# Antibody replacements against a bacterial PilZ domain

The target was a bacterial PilZ domain protein: MVEKRKTGRSKKRLSLRFGTDTPSRLAFTEDVSPRGLFIKTTNLCPPGTLIQIELELPDSEPVFLEGMVRWSKKVPPQVIHLVRKSGMGIKITQFIAGEERYRRFIDELRRTP

The starting antibody Fv, numbered sequentially along each chain: VH: EVQLVESGGGLVQPGGSLRLSCAASGFSIDDQRIHWVRQAPGKGLEWVASIYLASGSISYADSVKGRFTISADTSKNTAYLQMNSLRAEDTAVYYCARKAFGAFLYWGQGTLVTVSS VL: DIQMTQSPSSLSASVGDRVTITCRASQSIKNGVAWYQQKPGKAPKLLIYSDSVLVSGVPSRFSGSRSGTDFTLTISSLQPEDFATYYCQQDSGSTATFGQGTKVEIK

Predicted starting complex, target first:
């Protein structure tokens, strides 16, 4: 309820494609929020990079957005099997298509335990 | 805020040179393809050049190849279009722009280049 | 190189009219086509990408379609703010090709 909205993040694994020039690289989210995503990937972009994201939603059309890499976390080679720790925190900067679908999906996640 | 701001336009004689700048703010150009698109007064849009710094990939329209050089300086977060051997038909507003999903989503305000005696 | 032949070059229409603008590609293309609106003194504004995907915030009276090498922008009921010049654009990744434009004028 209210407490869930204060965290702003919901754990949810969604399939996506991303890239700087074209959205060709496959990845998955770990967290989603109204303004951001955490993308699990070893294909890291440095902070300040603008990336294109085609985000798959359950039972609806994809969301097309751009996000700014706010931070990236690299896992050392000796622990690469823990890839779920490598990833990028993304601030959503613009929706190109599917903003209402995304907002509705996030609202439903925050209401559902 | 994501912005592109062009500068460096002006009046120049045929055969002259001019360098345009495209200053990016709100994002890093290191992994971005930056494009130049021009529009002659009362005419349509014409794609001119692009640079993708990450790979060093550069492309030019045939109309400017050998005369124009696109470059970028990551320390200034700025792309450049060096225009040499300018002709009257190069008179245009020059936009810098960035694609998303194959379409130009971000445009600067444009800078006017006038090539005239 | 792929060329985009846009027609008509201009048209006159009244508020409420259905307006159709066509681009033809010189050869088969796999990438989508984008459509732009431009008003005097302004940079182009993206309306549609990938043939038919409406950009967020663009009115639903705008639509796009593809049939083979023919691409169409339709305005179902023209509004006063829609009098502008429209361009199609083909994507080649590192390059792009624009149609020559269609000026939509008030009758």
């Amino acid at each position: 309820m209210v407490e869930k909205r204060k965290t702003g993040r919901s754990k949810k694994r969604l399939s996506l494609r991303f890239g700087t020039d074209t959205p060709s690289r496959l990845a998955f989210t770990e967290d989603v929020s109204p303004r951001g995503l955490f993308i699990k990937t070893t294909n890291l972009c440095p902070p300040g990079t603008l990336i294109q994201i085609e985000l798959e939603l359950p039972d609806s059309e994809p969301v097309f957005l751009e996000g700014m890499v706010r931070w990236s976390k690299k896992v050392p080679p000796q622990v690469i099997h823990l890839v779920r720790k490598s990833g990028m925190g993304i601030k959503i900067t613009q929706f190109i298509a599917g903003e209402e679908r995304y907002r509705r999906f996030i609202d439903e996640l925050r209401r559902t335990p | 805020e994501v912005q592109l701001v062009e500068s460096g336009g002006g009046l120049v004689q045929p055969g002259g040179s001019l360098r345009l700048s495209c200053a990016a703010s709100g994002f890093s150009i290191d992994d971005q393809r930056i494009h130049w698109v021009r529009q002659a007064p009362g005419k349509g849009l014409e794609w001119v050049a692009s640079i993708y710094l990450a790979s060093g990939s550069i492309s030019y329209a045939d109309s400017v190849k050998g005369r124009f050089t696109i470059s970028a300086d990551t320390s200034k977060n700025t792309a450049y279009l060096q225009m040499n051997s300018l002709r009257a038909e190069d008179t245009a507003v020059y936009y810098c722009a960035r694609k998303a999903f194959g379409a130009f989503l971000y445009w600067g305000q444009g800078t006017l280049v006038t090539v005239s005696s | 190189d792929i060329q985009m032949t846009q027609s008509p070059s201009s048209l006159s229409a009244s508020v409420g009219d259905r307006v159709t603008i066509t681009c033809r590609a010189s050869q088969s293309i796999k990438n989508g086509v984008a459509w732009y609106q431009q008003k005097p003194g302004k940079a182009p504004k993206l309306l549609i990408y990938s043939d038919s995907v409406l950009v967020s915030g663009v009115p639903s009276r705008f639509s796009g379609s593809r049939s083979g090498t023919d691409f169409t922008l339709t305005i179902s009921s023209l509004q006063p703010e829609d009098f502008a010049t429209y361009y199609c654009q083909q994507d080649s990744g590192s390059t792009a090709t624009f149609g020559q434009g269609t000026k939509v004028e008030i009758k």

All structures and binding outcomes here are computational predictions, and none has been measured.

## CDR-H3 and the neighboring loops

The first mutant carried heavy F101→N. In CDR-H3, F101 lay against the target's P23, Q52, I53, F64, L65 and I96 and made a backbone hydrogen bond with Q52. Predicted affinity was far lower, and the starting design remained the incumbent. No reliable pose emerged, probably because a small polar amide could not stand in for the ring on this largely hydrophobic patch.

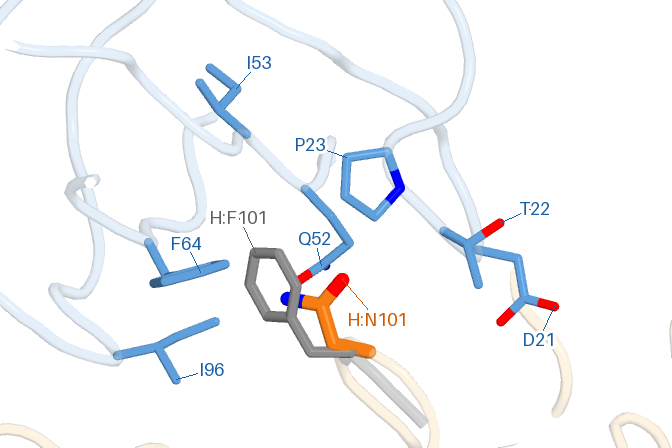
Heavy F101→N near target P23, Q52, F64 and I96, with the old side chain gray, the new one orange and target residues blue. Dashes in these pictures mark polar contacts in a single prediction; some don't hold up in repeat predictions, and the text doesn't count them.

Heavy L105→I came paired with light V53→I. The CDR-H3 leucine rested on the target's Q94 and I96, while the CDR-L2 valine grazed target A97. Predicted affinity rose, making this the incumbent. Heavy I105 kept only the I96 contact, and light I53 reached target F64. Better hydrophobic packing may explain the gain, though the individual contributions were not separated.

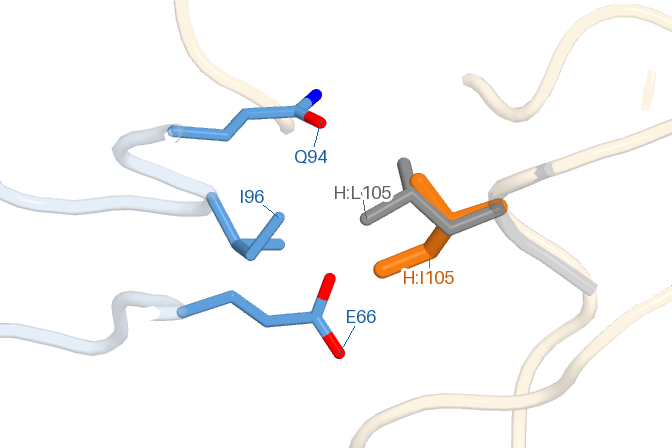
Heavy L105→I beside target Q94 and I96.

The next mutant combined heavy S28→F with light L54→F. In CDR-H1, S28 shared a backbone hydrogen bond with target G48; in CDR-L2, L54 brushed target I96 and A97. The pair had higher predicted affinity, and both replacements were kept. Heavy F28 traded the bond for packing against G48, while light F54 stayed marginal. Glycine leaves room for a ring to approach the backbone, which may have helped, but either replacement could have been responsible.

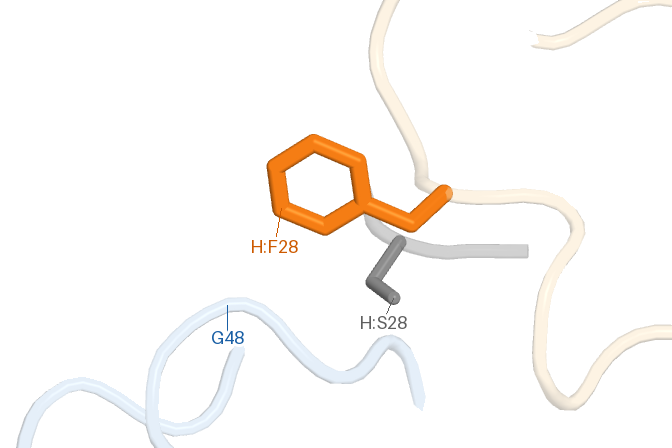
Heavy S28→F beside target G48.

Heavy A100→L enlarged a CDR-H3 residue that touched target Q52. Predicted affinity went up, and the mutant became the incumbent. The leucine contacted both Q52 and target E66, while heavy Y106 stopped packing on E66. The longer side chain probably filled space along the carbon stems of these polar residues.

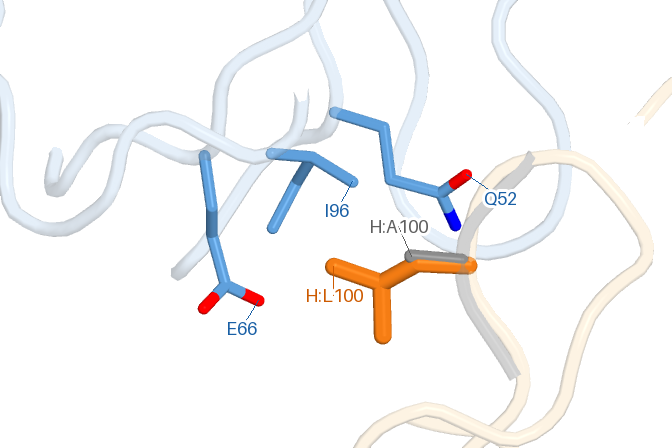
Heavy A100→L with target Q52, E66 and I96.

## CDR-H2 and the target loop at T20 and D21

Heavy Y52→D replaced a CDR-H2 tyrosine that hydrogen-bonded to target T20 and leaned on target D21. Predicted affinity was lower, so the incumbent stayed. The aspartate lost both interactions and put a negative charge near D21, where repulsion likely added to the cost.

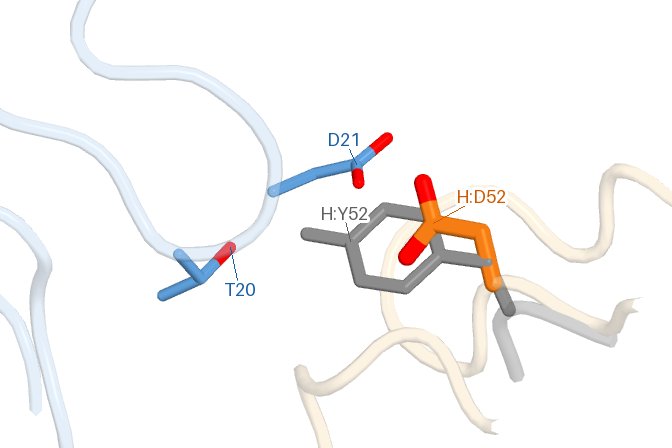
Heavy Y52→D facing target T20 and D21.

Another mutant joined heavy Y52→T to heavy Y106→L, altering the same tyrosine and one in CDR-H3 that hydrogen-bonded to target E66. Predicted affinity fell sharply, and neither replacement was kept. Heavy T52 scarcely reached target D21 and heavy L106 had no stable contact, although heavy L100 picked up target I96. The lost hydrogen bonds and packing plausibly mattered, but the cost could not be divided between the sites.

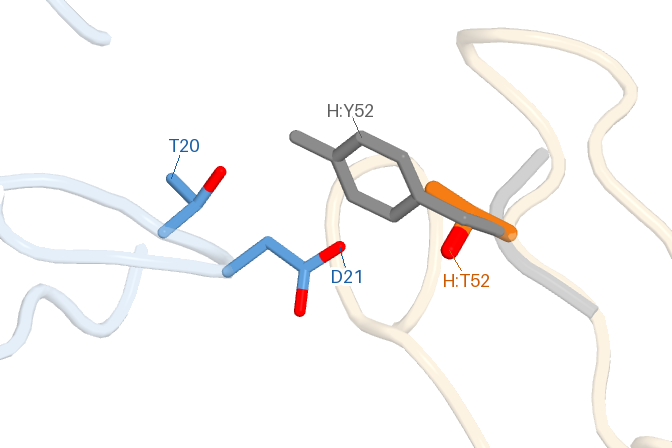
Heavy Y52→T facing target T20 and D21.

## The surface around G48, L50, F64 and I96

Heavy F28→T and heavy I105→L changed the residues lying against target G48 and I96, respectively. With lower predicted affinity, this mutant was set aside. The threonine only skimmed G48, whereas the restored leucine still met I96. The contacts suggested that losing the ring mattered, though the shape at heavy 105 may also have counted.

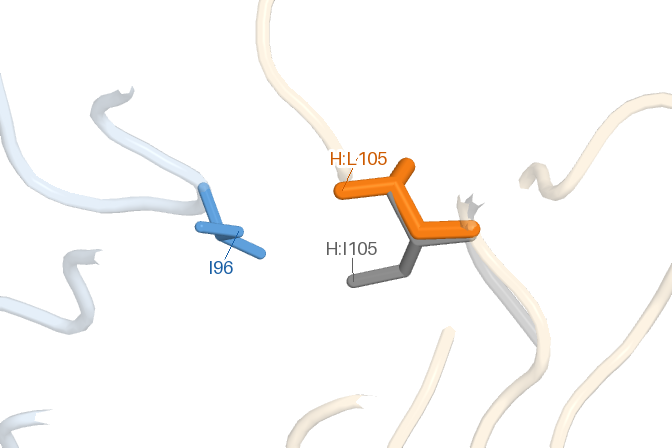
Heavy I105→L beside target I96.

Heavy F101→Y added a hydroxyl to the ring seated among the target's P23, Q52, I53, F64, L65 and I96. Predicted affinity was much lower, and phenylalanine was retained. Tyrosine preserved many contacts, but hydrogen-bonded to the backbones of I53 and L65 instead of packing against them. The site probably fitted phenylalanine too closely to accept a buried hydroxyl cheaply, even with bonding partners available.

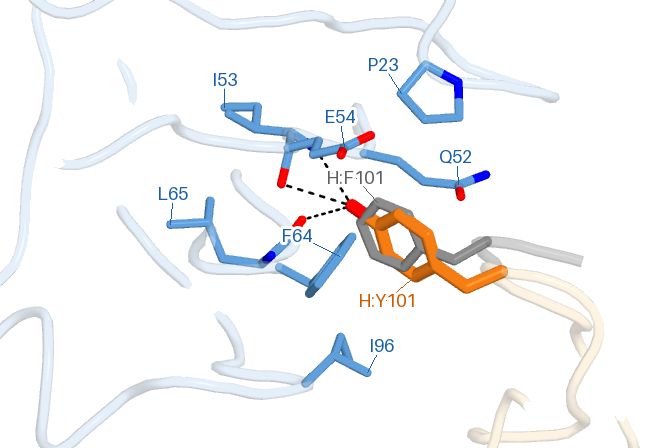
Heavy F101→Y among target P23, Q52, I53, F64, L65 and I96.

Light Y49→L altered a framework residue that covered target F64, I96 and A97. The result was higher predicted affinity and a new incumbent. Leucine touched only F64, but light S56 regained a side-chain hydrogen bond to the backbone of target I96. Trimming the ring may have let the neighboring loop settle more comfortably.

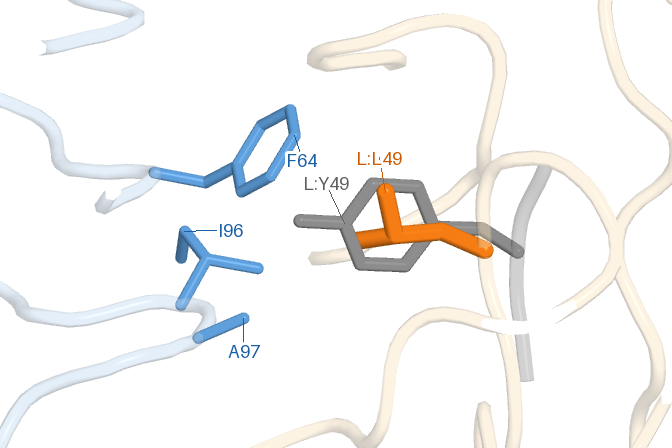
Light Y49→L with target F64, I96 and A97.

In CDR-H1, heavy F27→M replaced a ring resting on target L50. Predicted affinity was essentially unchanged, and the incumbent stood. Methionine made only glancing contact with L50, suggesting that close packing from this position contributed little.

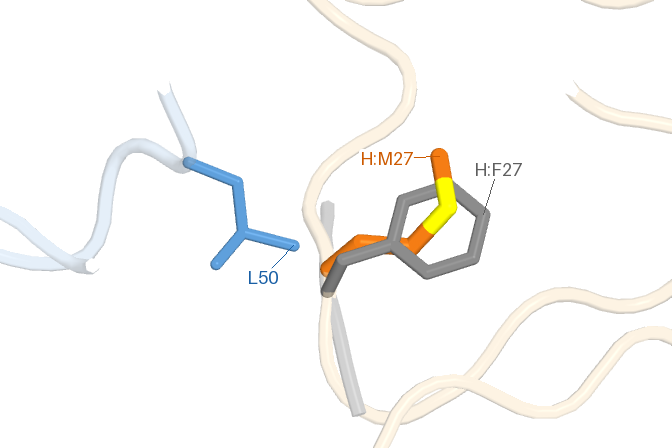
Heavy F27→M beside target L50.

Heavy K99→T was tested with light L49→V. The CDR-H3 lysine hardly touched target Q52, while the leucine sat against target F64. Predicted affinity dropped, and both replacements were discarded. Heavy T99 remained peripheral, light V49 had no lasting contact, and heavy L100 gained target I96. Valine may have been too short to reach F64, though an effect of removing the lysine could not be excluded.

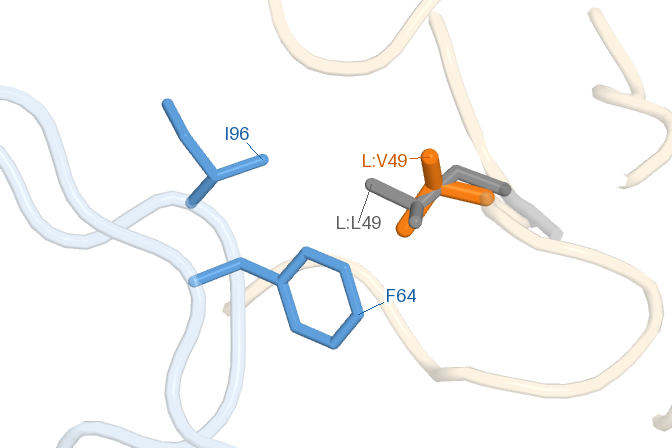
Light L49→V near target F64 and I96.

## CDR-L2 and the target backbone at I96

Light S56→V replaced a serine that hydrogen-bonded to the backbone of target I96 through both its own backbone and its hydroxyl. Predicted affinity stayed about level, so serine remained. Valine kept the bond between backbones and nestled against target F95, I96 and A97, perhaps offsetting the missing hydroxyl.

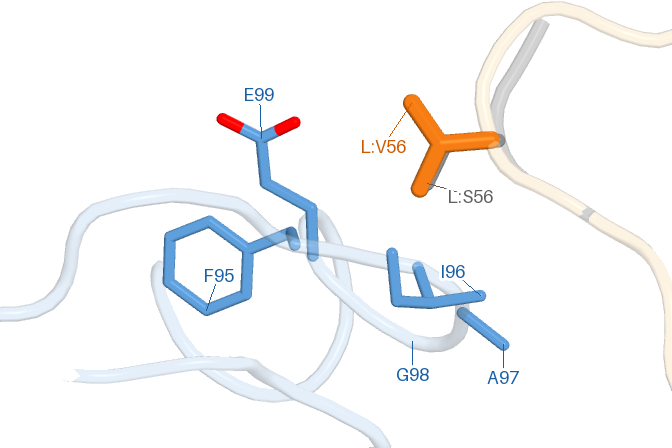
Light S56→V along target F95, I96 and A97.

Light S56→T added a methyl group to that same I96-bonded serine. It made little difference to predicted affinity and was not adopted. Threonine retained the bond between backbones, hydrogen-bonded to the main chain of target F95 and I96, and touched target E99. The backbone pairing common to serine, valine and threonine may have mattered more than the side chain.

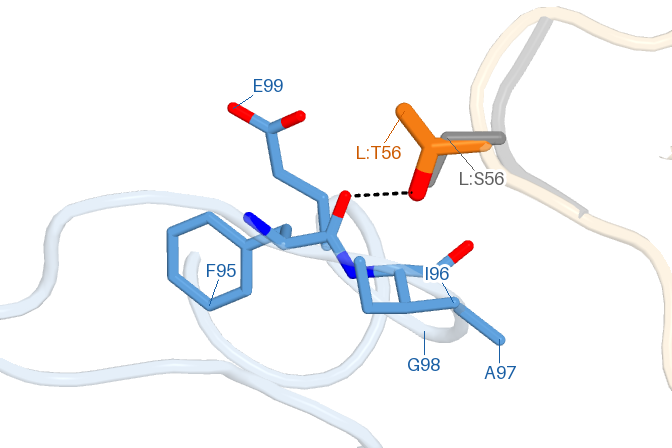
Light S56→T along target F95, I96 and E99.

## The strands carrying Q52, F64 and E66

Heavy R98→Y arrived with light I53→V. The CDR-H3 arginine formed a salt bridge with target E66, and the isoleucine contacted target F64. Predicted affinity was lower, leaving the incumbent in place. Heavy Y98 hydrogen-bonded to E66, and light V53 still reached F64. Heavy D31, L100 and Y106 gained contacts with target T49, I96 and Q94, respectively. Losing the charge pairing was a plausible cause, although it was never tested alone.

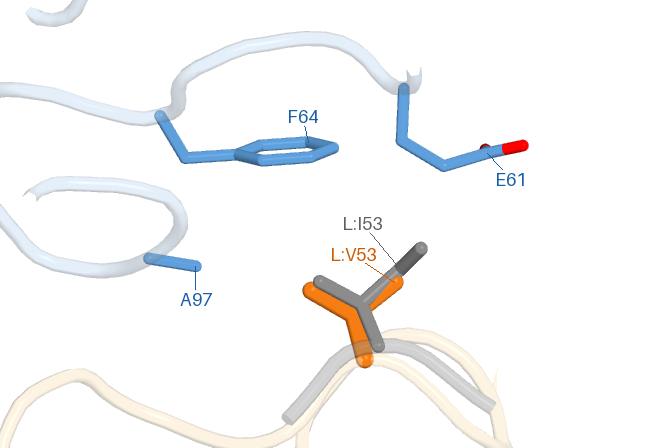
Light I53→V with target E61, F64 and A97.

Heavy Y52→M and heavy F101→S changed the tyrosine at target T20 and D21 and the ring in the hydrophobic patch, which by then also touched target E54. Predicted affinity declined, and the pair was rejected. Methionine kept D21 but lost the T20 bond. Serine held the Q52 backbone bond and the F64 contact and hydrogen-bonded to E54, but gave up the remaining packing.

Elsewhere, heavy L100 and light L49 gained target I96, and light I53 gained target E61. Heavy D31 lost target T20, and light S56 lost its side-chain bond to I96. Removing the rings probably outweighed the gains, but the contacts did not explain why this mutant suffered less than heavy F101→Y.

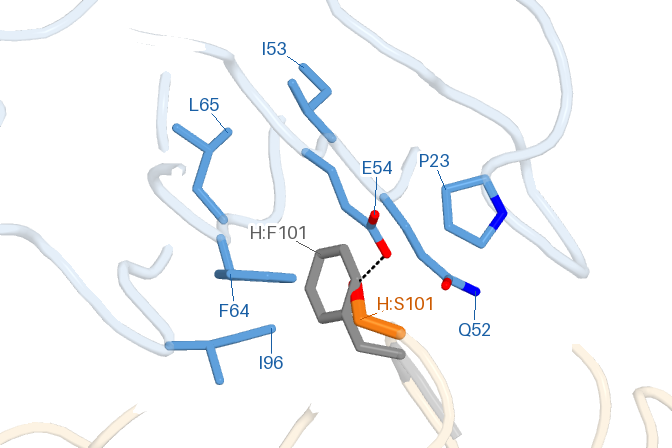
Heavy F101→S near target Q52, E54 and F64.

Heavy Y106→E put an acid in place of the tyrosine hydrogen-bonded to target E66. Predicted affinity barely moved, and tyrosine stayed. The glutamate sat near the like charge of E66, and heavy L100 lost its contact with that residue, but a new hydrogen bond to target Q94 may have compensated.

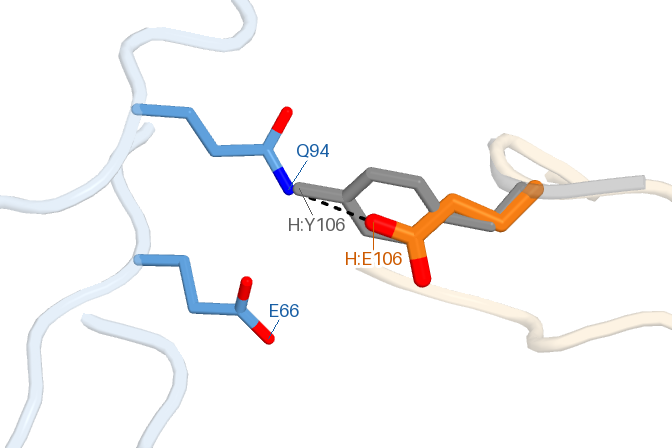
Heavy Y106→E with target E66 and Q94.

Heavy L100→I shifted the branch point of the side chain lying on target Q52 and E66. Predicted affinity was comparable, so the incumbent was retained. Isoleucine touched only Q52, suggesting that the advantage of leucine over alanine owed more to hydrophobic bulk than to reaching E66.

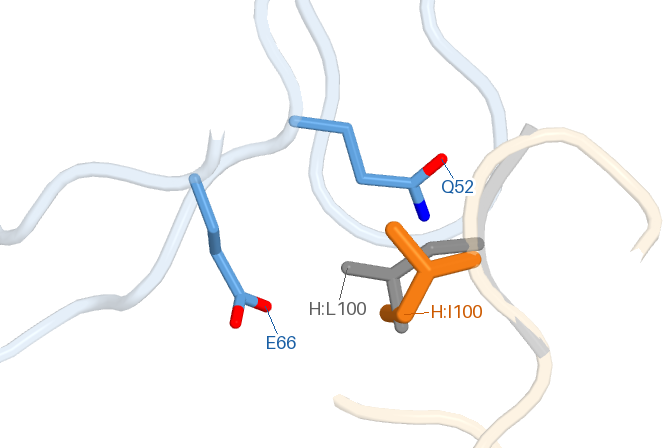
Heavy L100→I with target Q52 and E66.

## The interface as a whole

The best design carried heavy S28→F, A100→L and L105→I with light Y49→L, V53→I and L54→F. Its interface was confidently modelled, and its predicted affinity was far higher than that of the starting antibody.

Its sequence was: VH: EVQLVESGGGLVQPGGSLRLSCAASGFFIDDQRIHWVRQAPGKGLEWVASIYLASGSISYADSVKGRFTISADTSKNTAYLQMNSLRAEDTAVYYCARKLFGAFIYWGQGTLVTVSS VL: DIQMTQSPSSLSASVGDRVTITCRASQSIKNGVAWYQQKPGKAPKLLILSDSIFVSGVPSRFSGSRSGTDFTLTISSLQPEDFATYYCQQDSGSTATFGQGTKVEIK

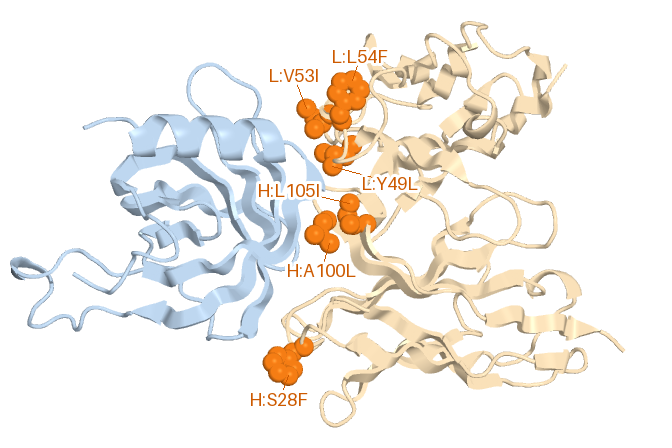
The final complex, with the target pale blue, the binder pale orange and side chains that differ from the start as orange spheres.

The predictions favored phenylalanine at heavy 101, filling the patch around target P23, I53, F64, L65 and I96. Around it, they favored leucine or isoleucine at heavy 100 against target Q52, and leucine at light 49 against target F64. Isoleucines at heavy 105 and light 53 and phenylalanines at heavy 28 and light 54 were supported only in pairs, and neither ring was a firm contact in the final model.

On the polar side, the preferred design kept heavy Y52 at target T20 and D21, heavy R98 paired with target E66, and the light 56 backbone bonded to target I96. Heavy R33 also formed a salt bridge with D21 but was never varied. Heavy 27, heavy 106 and light 56 each tolerated some change.

The clearest things to avoid, by these predictions, were polar groups at heavy 101, even a single added hydroxyl, and an acid at heavy 52. Paired mutants also cautioned against removing the charge at heavy 98 or shortening light 49 to valine.